# Editing a nanobody against a Crp/Fnr family regulator

The target was a Crp/Fnr family transcriptional regulator from Gammaproteobacteria, possibly a single domain of it, and the binder was a 121-residue nanobody. All structures and binding outcomes here were computed rather than measured.

Target sequence: MDAFDQLRKIFSALSGDDRNALLRYATFLHHDGDGVKSGEVVEAAAKENPQGLLRPKNERVVMAIRRLSETYPMLNHDKLLKQSADLMSAHLVSGREAAEVIDELEEIFQSHYQIYIDE

Starting nanobody: QVQLQESGGGLVQPGGSLRLSCAASGRTISNYAVSWFRQAPGKEREFVATAFRLSGRTFYADSVQGRFTVSRDNAKNTVYLQMNSLKPEDTAVYYCAIGTGIRDPSDYHYWGQGTQVTVSS

The predicted pose of the binder on its target:
């Protein structure tokens, strides 16, 4: 199954509110698709810090992906998109619990951030 | 840059136990998702176990569930894999790794040298 078919299935399974959240996330990625800060003068190799967004109680998986994308705006990586979609499918299709999926998403995003810091 | 070194492998009889260690140097292991993988002769590297750094959740491959336990000791900058009730099919080189995924070896950037575990029938 190609990525577009997978996305279409996920979108079709979402509520109206979650569809809107996914669209806002996709729009965010499209506008930041270059994955780079605007062309201002480069400061000496300083790494960006994560935003201080707190995890809500009883968070939905779609909202967690949005929050983590906003927490780590410096991370614009095709693998993050794929990993996020795979975890969304595990939640929606395979019935994995939201809290477990969100814990895994947080670990994945922070792991990408740590590699970003180290490079 | 982080450097990983596995230890604790060896020859053991079926039903026996071993404890593997993964020591990190250069960086603080508490900053990373660290996982265990293994590779048997002629097979692809496969996921064994991980402990999440944030939530504390653990995940295990089905083949080792209930027999292996992963843990972290951040003060010693070390991750452990306790292997109990060992079987001949557990024979492999065991690796610890740091990366950006959970179960897929292609998501891992830093690998240890590996330690051999041999379970004689």
């Amino acid at each position: 199954m190609d990525a577009f078919d997978q996305l279409r299935k996920i979108f079709s399974a979402l509520s109206g509110d979650d569809r809107n959240a996914l669209l806002r996330y996709a729009t965010f990625l499209h506008h930041d698709g270059d994955g780079v800060k605007s062309g201002e003068v480069v400061e000496a190799a300083a790494k960006e810090n994560p935003q201080g967004l707190l995890r809500p109680k009883n968070e939905r998986v779609v909202m967690a992906i949005r929050r983590l994308s906003e927490t780590y705006p410096m991370l614009n990586h095709d693998k993050l998109l794929k990993q996020s979609a795979d975890l969304m499918s595990a939640h929606l299709v395979s019935g994995r619990e939201a809290a477990e999926v969100i814990d895994e998403l947080e670990e994945i995003f922070q792991s990408h951030y740590q590699i970003y810091i180290d490079e | 840059q982080v450097q990983l070194q596995e230890s604790g492998g060896g020859l053991v009889q079926p039903g026996g136990s071993l404890r593997l260690s993964c020591a990190a140097s250069g960086r603080t292991i508490s900053n990373y998702a660290v996982s265990w993988f293994r590779q048997a002769p002629g097979k692809e590297r496969e996921f064994v176990a991980t402990a999440f750094r944030l939530s504390g959740r653990t995940f295990y491959a089905d083949s080792v569930q209930g027999r292996f336990t992963v843990s972290r000791d951040n003060a010693k900058n070390t991750v452990y894999l306790q292997m109990n009730s060992l079987k001949p099919e557990d024979t492999a080189v065991y690796y610890c790794a740091i990366g950006t995924g959970i179960r897929d070896p292609s998501d891992y950037h830093y690998w240890g040298q590996g330690t051999q575990v041999t379970v004689s029938s």

Residues are numbered sequentially along each chain, without an antibody numbering scheme.

The starting design sat on a largely helical, acidic surface. In CDR1, Arg27 and Tyr32 engaged the target's Asp118. CDR2 lay along the target's Glu100, Asp103, Glu104, Glu106 and Glu107. In CDR3, Ile102 rested against the target's Glu104 and Ile108, while Arg103 and Asp107 formed salt bridges with its Glu104 and Lys79, respectively.

Each candidate carried one nanobody edit and was compared with the running best, initially the starting design.

## His109→Gln

The His109→Gln form was predicted to grip the target about as tightly as the starting design. In CDR3, histidine had leaned on the target's Ile115, which glutamine only grazed, and the binder's Phe59 picked up contact with the target's Glu104. The ring seemed dispensable, but the edit was not kept.

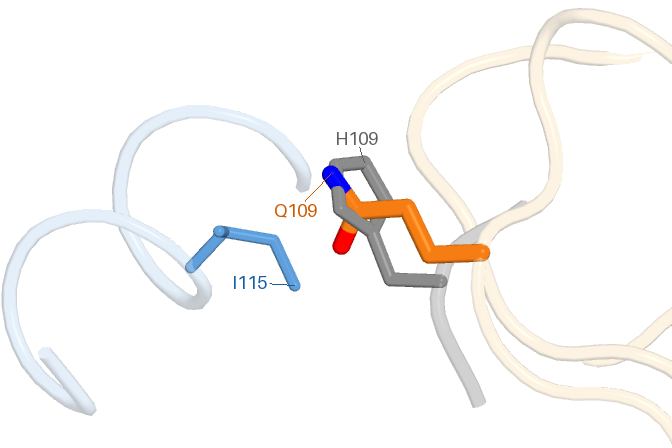
His109→Gln beside the target's Ile115, with the old side chain gray, the new one orange and target residues blue. The close-ups each come from a single predicted structure, whose polar contacts are dashed; some don't hold up in repeat predictions, and the text doesn't count them.

## Ala33→Ile

Ala33→Ile made little difference to predicted complex formation. This CDR1 alanine touched the target's Glu107, and the larger isoleucine reached Ser111 as well. There was evidently room, but extra hydrocarbon against polar residues may have offered little, and alanine stayed.

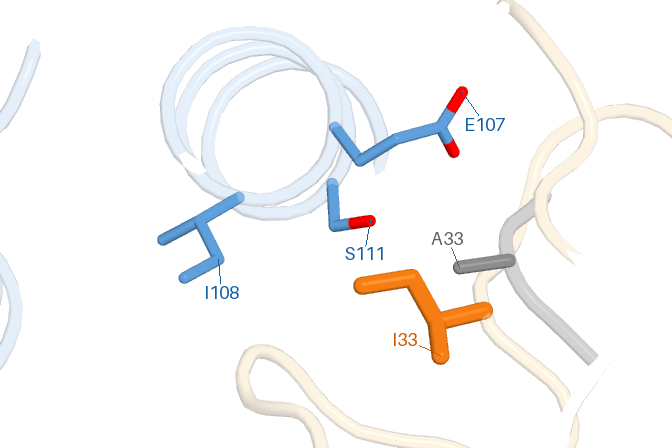
Ala33→Ile with the target's Glu107, Ile108 and Ser111.

## Gly101→Leu

The binder with Gly101→Leu was expected to bind less avidly than the running best. The CDR3 glycine had just brushed the target's Gln83, and with leucine the complex could not be modeled reliably. Glycine fits tight spaces and permits unusual backbone angles, either of which may have mattered. It was retained.

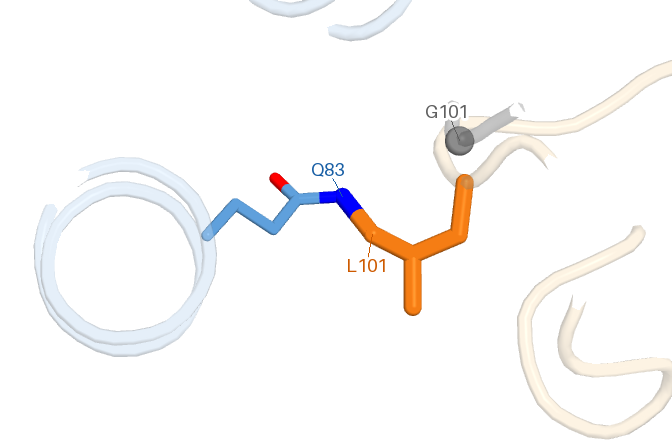
Gly101→Leu near the target's Gln83.

## Asn31→Thr

Against the running best, Asn31→Thr was computed to be roughly neutral for binding. Asparagine and threonine both made only glancing contact with the target's Gln114, suggesting that little depended on this CDR1 side chain. The edit was set aside.

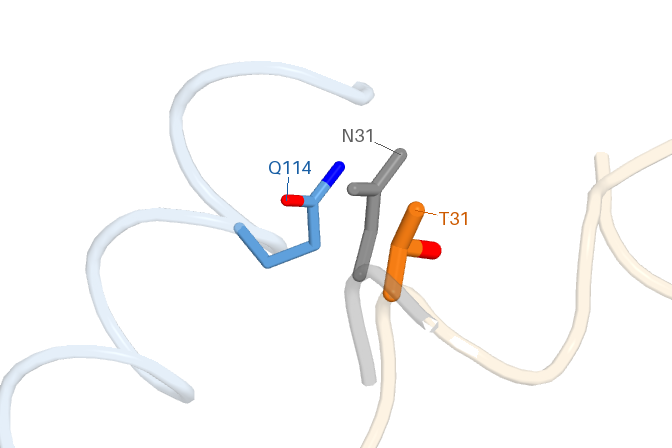
Asn31→Thr next to the target's Gln114.

## Asn31→Ser

The Asn31→Ser variant showed essentially unchanged predicted binding. Serine settled against the target's Gln114 more fully than asparagine had, without evident benefit. The small polar residues tried here appeared interchangeable, and Asn31 remained.

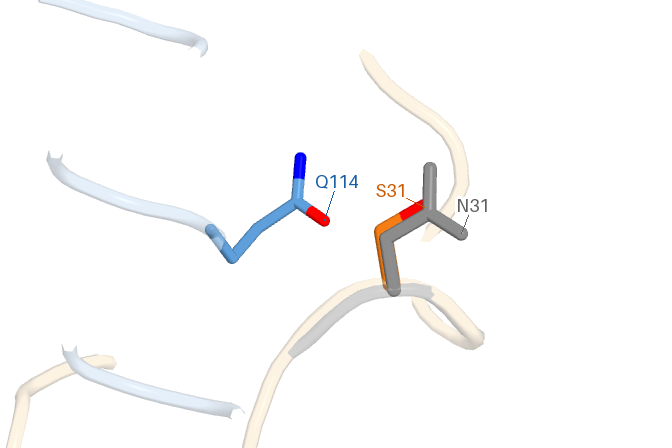
Asn31→Ser next to the target's Gln114.

## Phe59→Ile

The Phe59→Ile form was predicted to hold the target more tightly. At this CDR2 position, phenylalanine had lain against the target's Glu100, whereas isoleucine met Glu104 instead. A compact, branched side chain may have suited this spot better than an aromatic ring, whose electron-rich face is a poor partner for carboxylates. This candidate became the running best.

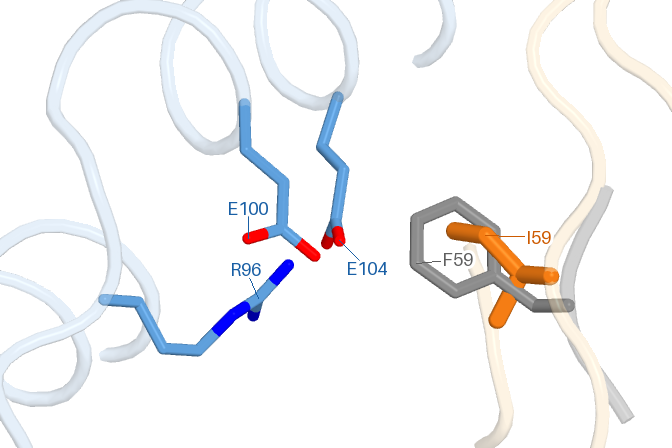
Phe59→Ile among the target's Arg96, Glu100 and Glu104.

## Arg53→Thr

Arg53→Thr brought a predicted gain in complex formation. In the running best, this CDR2 arginine formed a salt bridge with the target's Glu107, lay against Gln110 and hydrogen-bonded to Ser111. Threonine gave those up, but kept the backbone hydrogen bond to Glu107 and added one from its side chain. Elsewhere, the binder's Thr100 gained contact with the target's Ser111 and lost a backbone hydrogen bond to His112.

A short hydroxyl-bearing residue may have engaged Glu107 at a lower cost in flexibility than a long arginine. The edit was carried forward with Ile59.

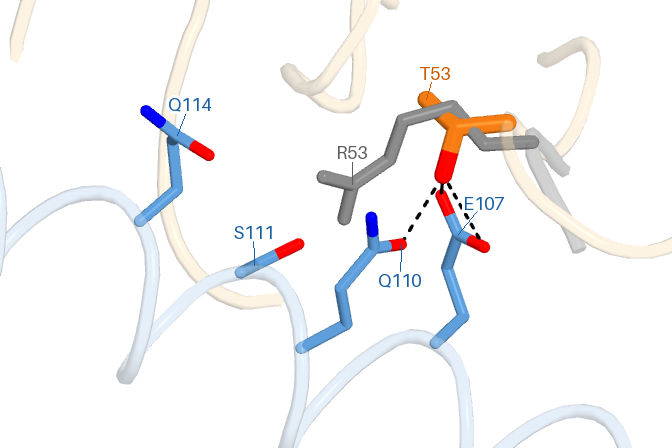
Arg53→Thr with the target's Glu107, Gln110, Ser111 and Gln114.

## Ile102→His

With Ile102→His, the binder was expected to bind far less avidly than the running best. The CDR3 isoleucine had nestled against the target's Glu104, Glu107 and Ile108, but histidine lay against Gln83 instead. CDR2 was disturbed too: Phe52 left the target's Asp103 and Glu104, and Thr53 lost its side-chain hydrogen bond. The polar ring probably could not replace a hydrophobic anchor, and the edit was dropped.

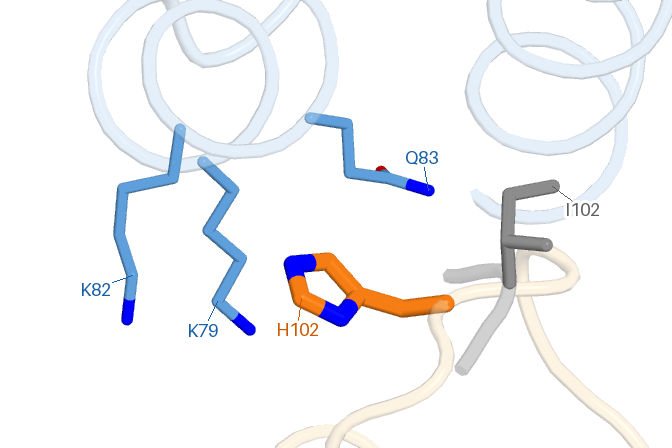
Ile102→His near the target's Lys79, Lys82 and Gln83, with the old binder laid onto the new pose.

## Arg103→His

The computed effect of Arg103→His on binding was negative. This CDR3 arginine had formed a salt bridge with the target's Glu104, despite lying near the like-charged Arg96. Histidine, shorter and mostly uncharged, found no lasting partner, and neighboring Ile102 lost touch with the target's Glu107. The salt bridge apparently outweighed any repulsion, so arginine stayed.

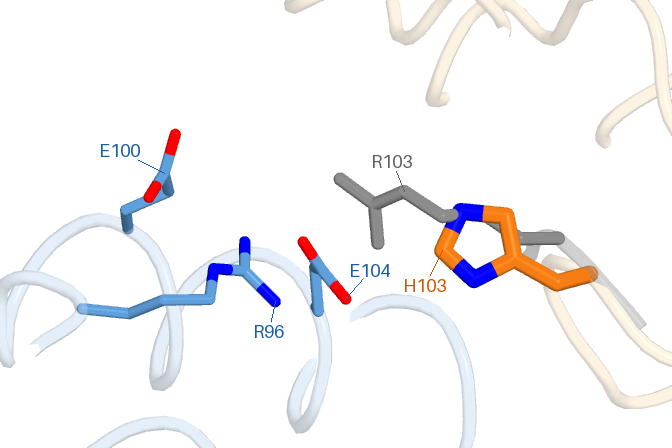
Arg103→His with the target's Arg96, Glu100 and Glu104.

## Thr100→Trp

The Thr100→Trp variant showed reduced predicted binding. In CDR3, threonine had made a backbone hydrogen bond to the target's Gln83 and touched Ser111 and His112. Tryptophan preserved these and also reached Lys79 and Ile115, but the binder's Ile102 lost contact with the target's Glu107. The bulky ring may have unsettled the loop despite covering more surface, and it was not adopted.

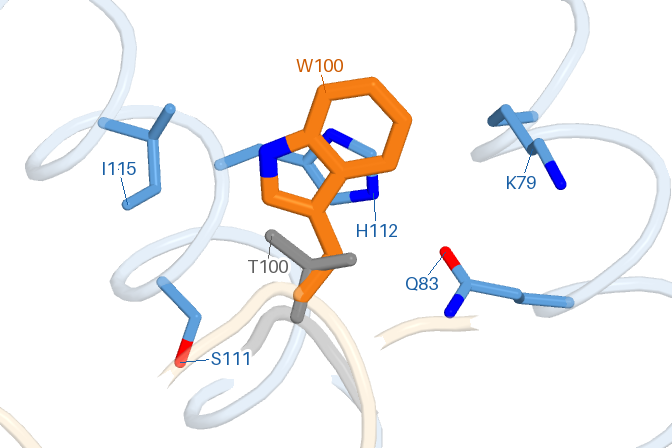
Thr100→Trp among the target's Lys79, Gln83, Ser111, His112 and Ile115.

## Gly101→Phe

The Gly101→Phe form was predicted to grip the target much less tightly. Glycine had lightly touched the target's Gln83 and Ile108, and phenylalanine, like leucine, left the binder without a dependable pose. Both results suggested that this part of CDR3 could not accommodate a large side chain. Glycine remained.

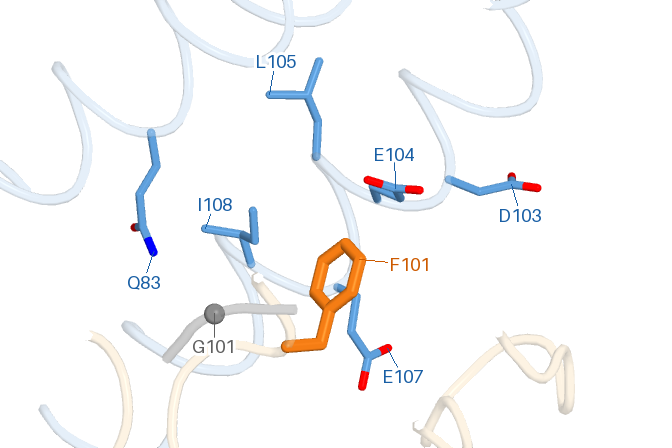
Gly101→Phe laid onto the earlier design's pose, near the target's Gln83, Glu104, Glu107 and Ile108.

## Phe52→Leu

For predicted complex formation, Phe52→Leu was a gain. Leucine touched the same target residues as phenylalanine: Asp103, Glu104 and Glu107. Its CDR2 neighbors gained contacts, Thr53 with the target's Glu107 and Ser55 with Asp103, so the smaller side chain may have let the loop settle against the helix. Leu52 joined Thr53 and Ile59 in the running best.

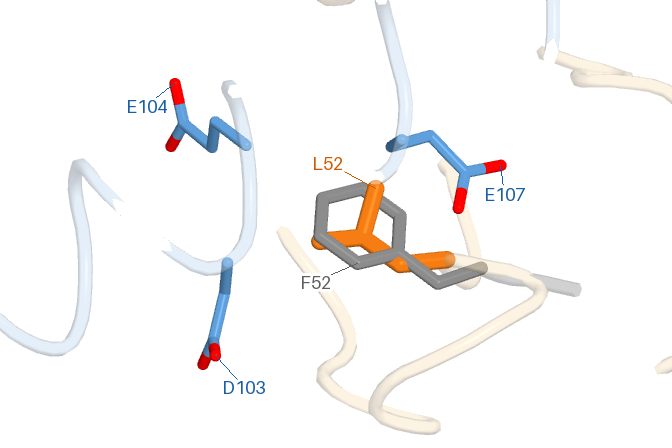
Phe52→Leu against the target's Asp103, Glu104 and Glu107.

## Ile102→His, revisited

Now paired with Leu52, Ile102→His was again expected to bind far less avidly than the running best. Histidine kept isoleucine's contact with the target's Ile108 but traded Glu104 and Glu107 for Gln83 and Asp86. The binder also lost the Thr100 backbone hydrogen bond to Gln83 and the Arg103 salt bridge to Glu104. Isoleucine was retained, having seemingly held the surrounding interface in place in both settings.

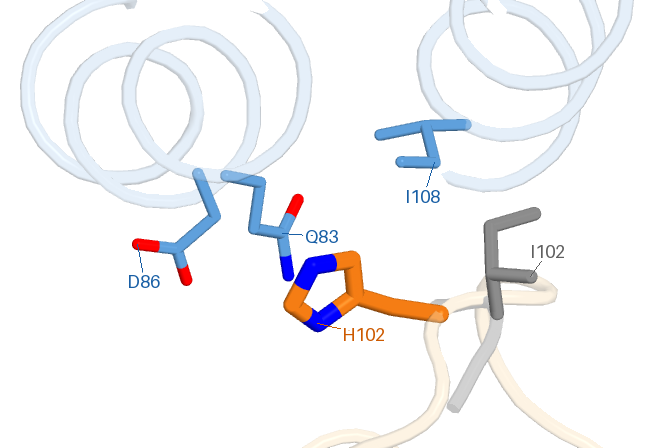
Ile102→His near the target's Gln83, Asp86 and Ile108, with the old binder laid onto the new pose.

## Ile59→Phe

Relative to the running best, the reversion Ile59→Phe was computed to weaken binding. Phenylalanine touched the target's Glu100 as well as Glu104, isoleucine's partner, so lost contact could not explain the result. It agreed with the earlier hint that an aromatic ring suited this acidic spot less well, and Ile59 stayed.

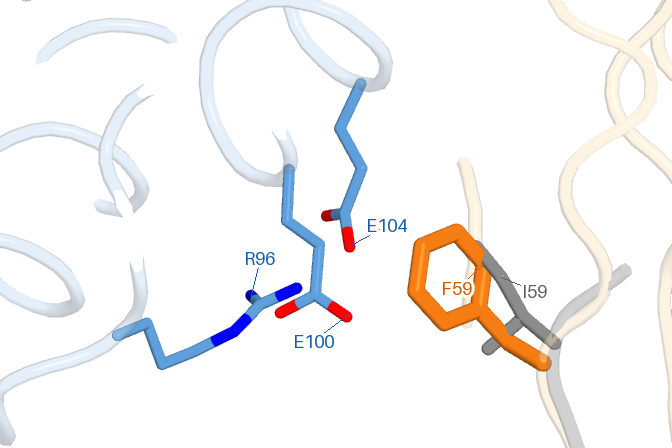
Ile59→Phe among the target's Arg96, Glu100 and Glu104.

## Arg57→Leu

The Arg57→Leu variant showed weaker predicted binding. The CDR2 arginine had rested on the target's Glu100 and formed a salt bridge with Asp103, while leucine merely skimmed Asp103. Losing a positive charge beside these carboxylates was the likely cost, and the edit was discarded.

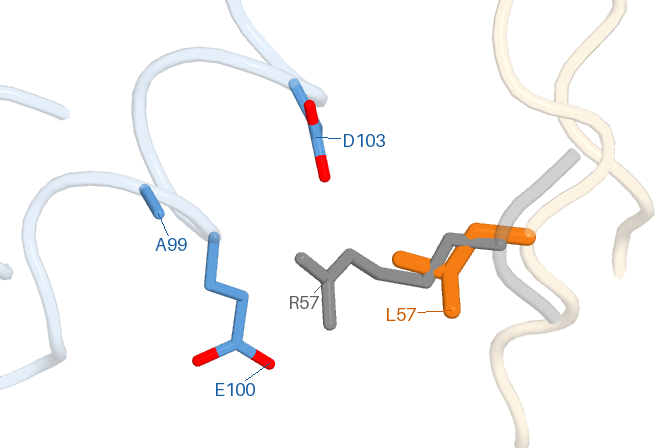
Arg57→Leu with the target's Ala99, Glu100 and Asp103.

## Tyr108→Leu

The Tyr108→Leu form was predicted to hold the target about as tightly as the running best. Neither side chain at this CDR3 position made persistent contact with the target. Small shifts elsewhere, including loss of the backbone hydrogen bond from the binder's Ser106 to the target's Lys79, had no clear net effect. Tyrosine was kept.

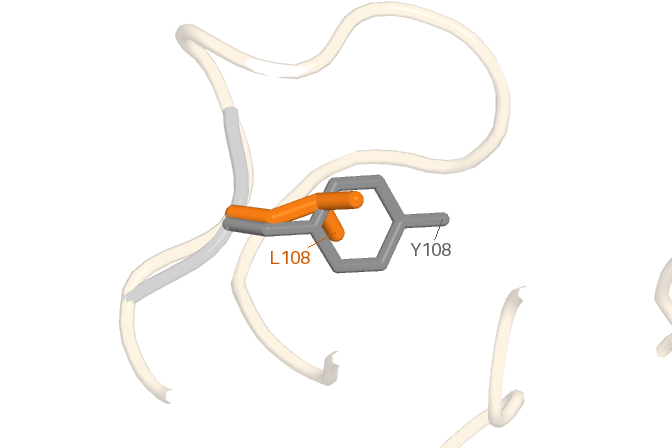
Tyr108→Leu, with no target residue close enough to be drawn.

## The final design

The best design overall carried Phe52→Leu/Arg53→Thr/Phe59→Ile, all in CDR2. It was predicted to bind far better than the starting nanobody, although its modeled interface was only moderately confident.

Final nanobody: QVQLQESGGGLVQPGGSLRLSCAASGRTISNYAVSWFRQAPGKEREFVATALTLSGRTIYADSVQGRFTVSRDNAKNTVYLQMNSLKPEDTAVYYCAIGTGIRDPSDYHYWGQGTQVTVSS

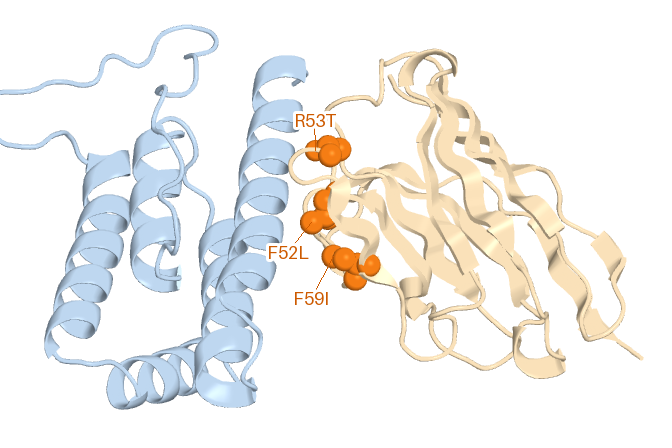
The whole final complex, with the target pale blue, the binder pale orange and the Phe52→Leu/Arg53→Thr/Phe59→Ile side chains as orange spheres.

## What this target wants from a binder

The predictions favored compact side chains along the target's acidic helix. At binder positions 52 and 59, leucine and isoleucine did better than phenylalanine, and at 53 a hydrogen-bonding threonine did better than arginine. Positive charge was favored at particular sites: Arg57 facing the target's Asp103, and Arg103 facing its Glu104.

In CDR3, the models preferred hydrophobic Ile102 against the target's Ile108 and adjacent glutamates, glycine at 101 and a modestly sized threonine at 100. The binder's Tyr32, Leu54 and Asp107 also contacted the target in the final model but were never varied. Positions 31, 33, 108 and 109 tolerated the edits tried without predicted benefit.

The predictions argued against bulk at 100 or 101, histidine at 102, an aromatic ring at 52 or 59, and giving up the salt bridges at 57 and 103. Touching more of the target was not in itself enough to improve computed binding.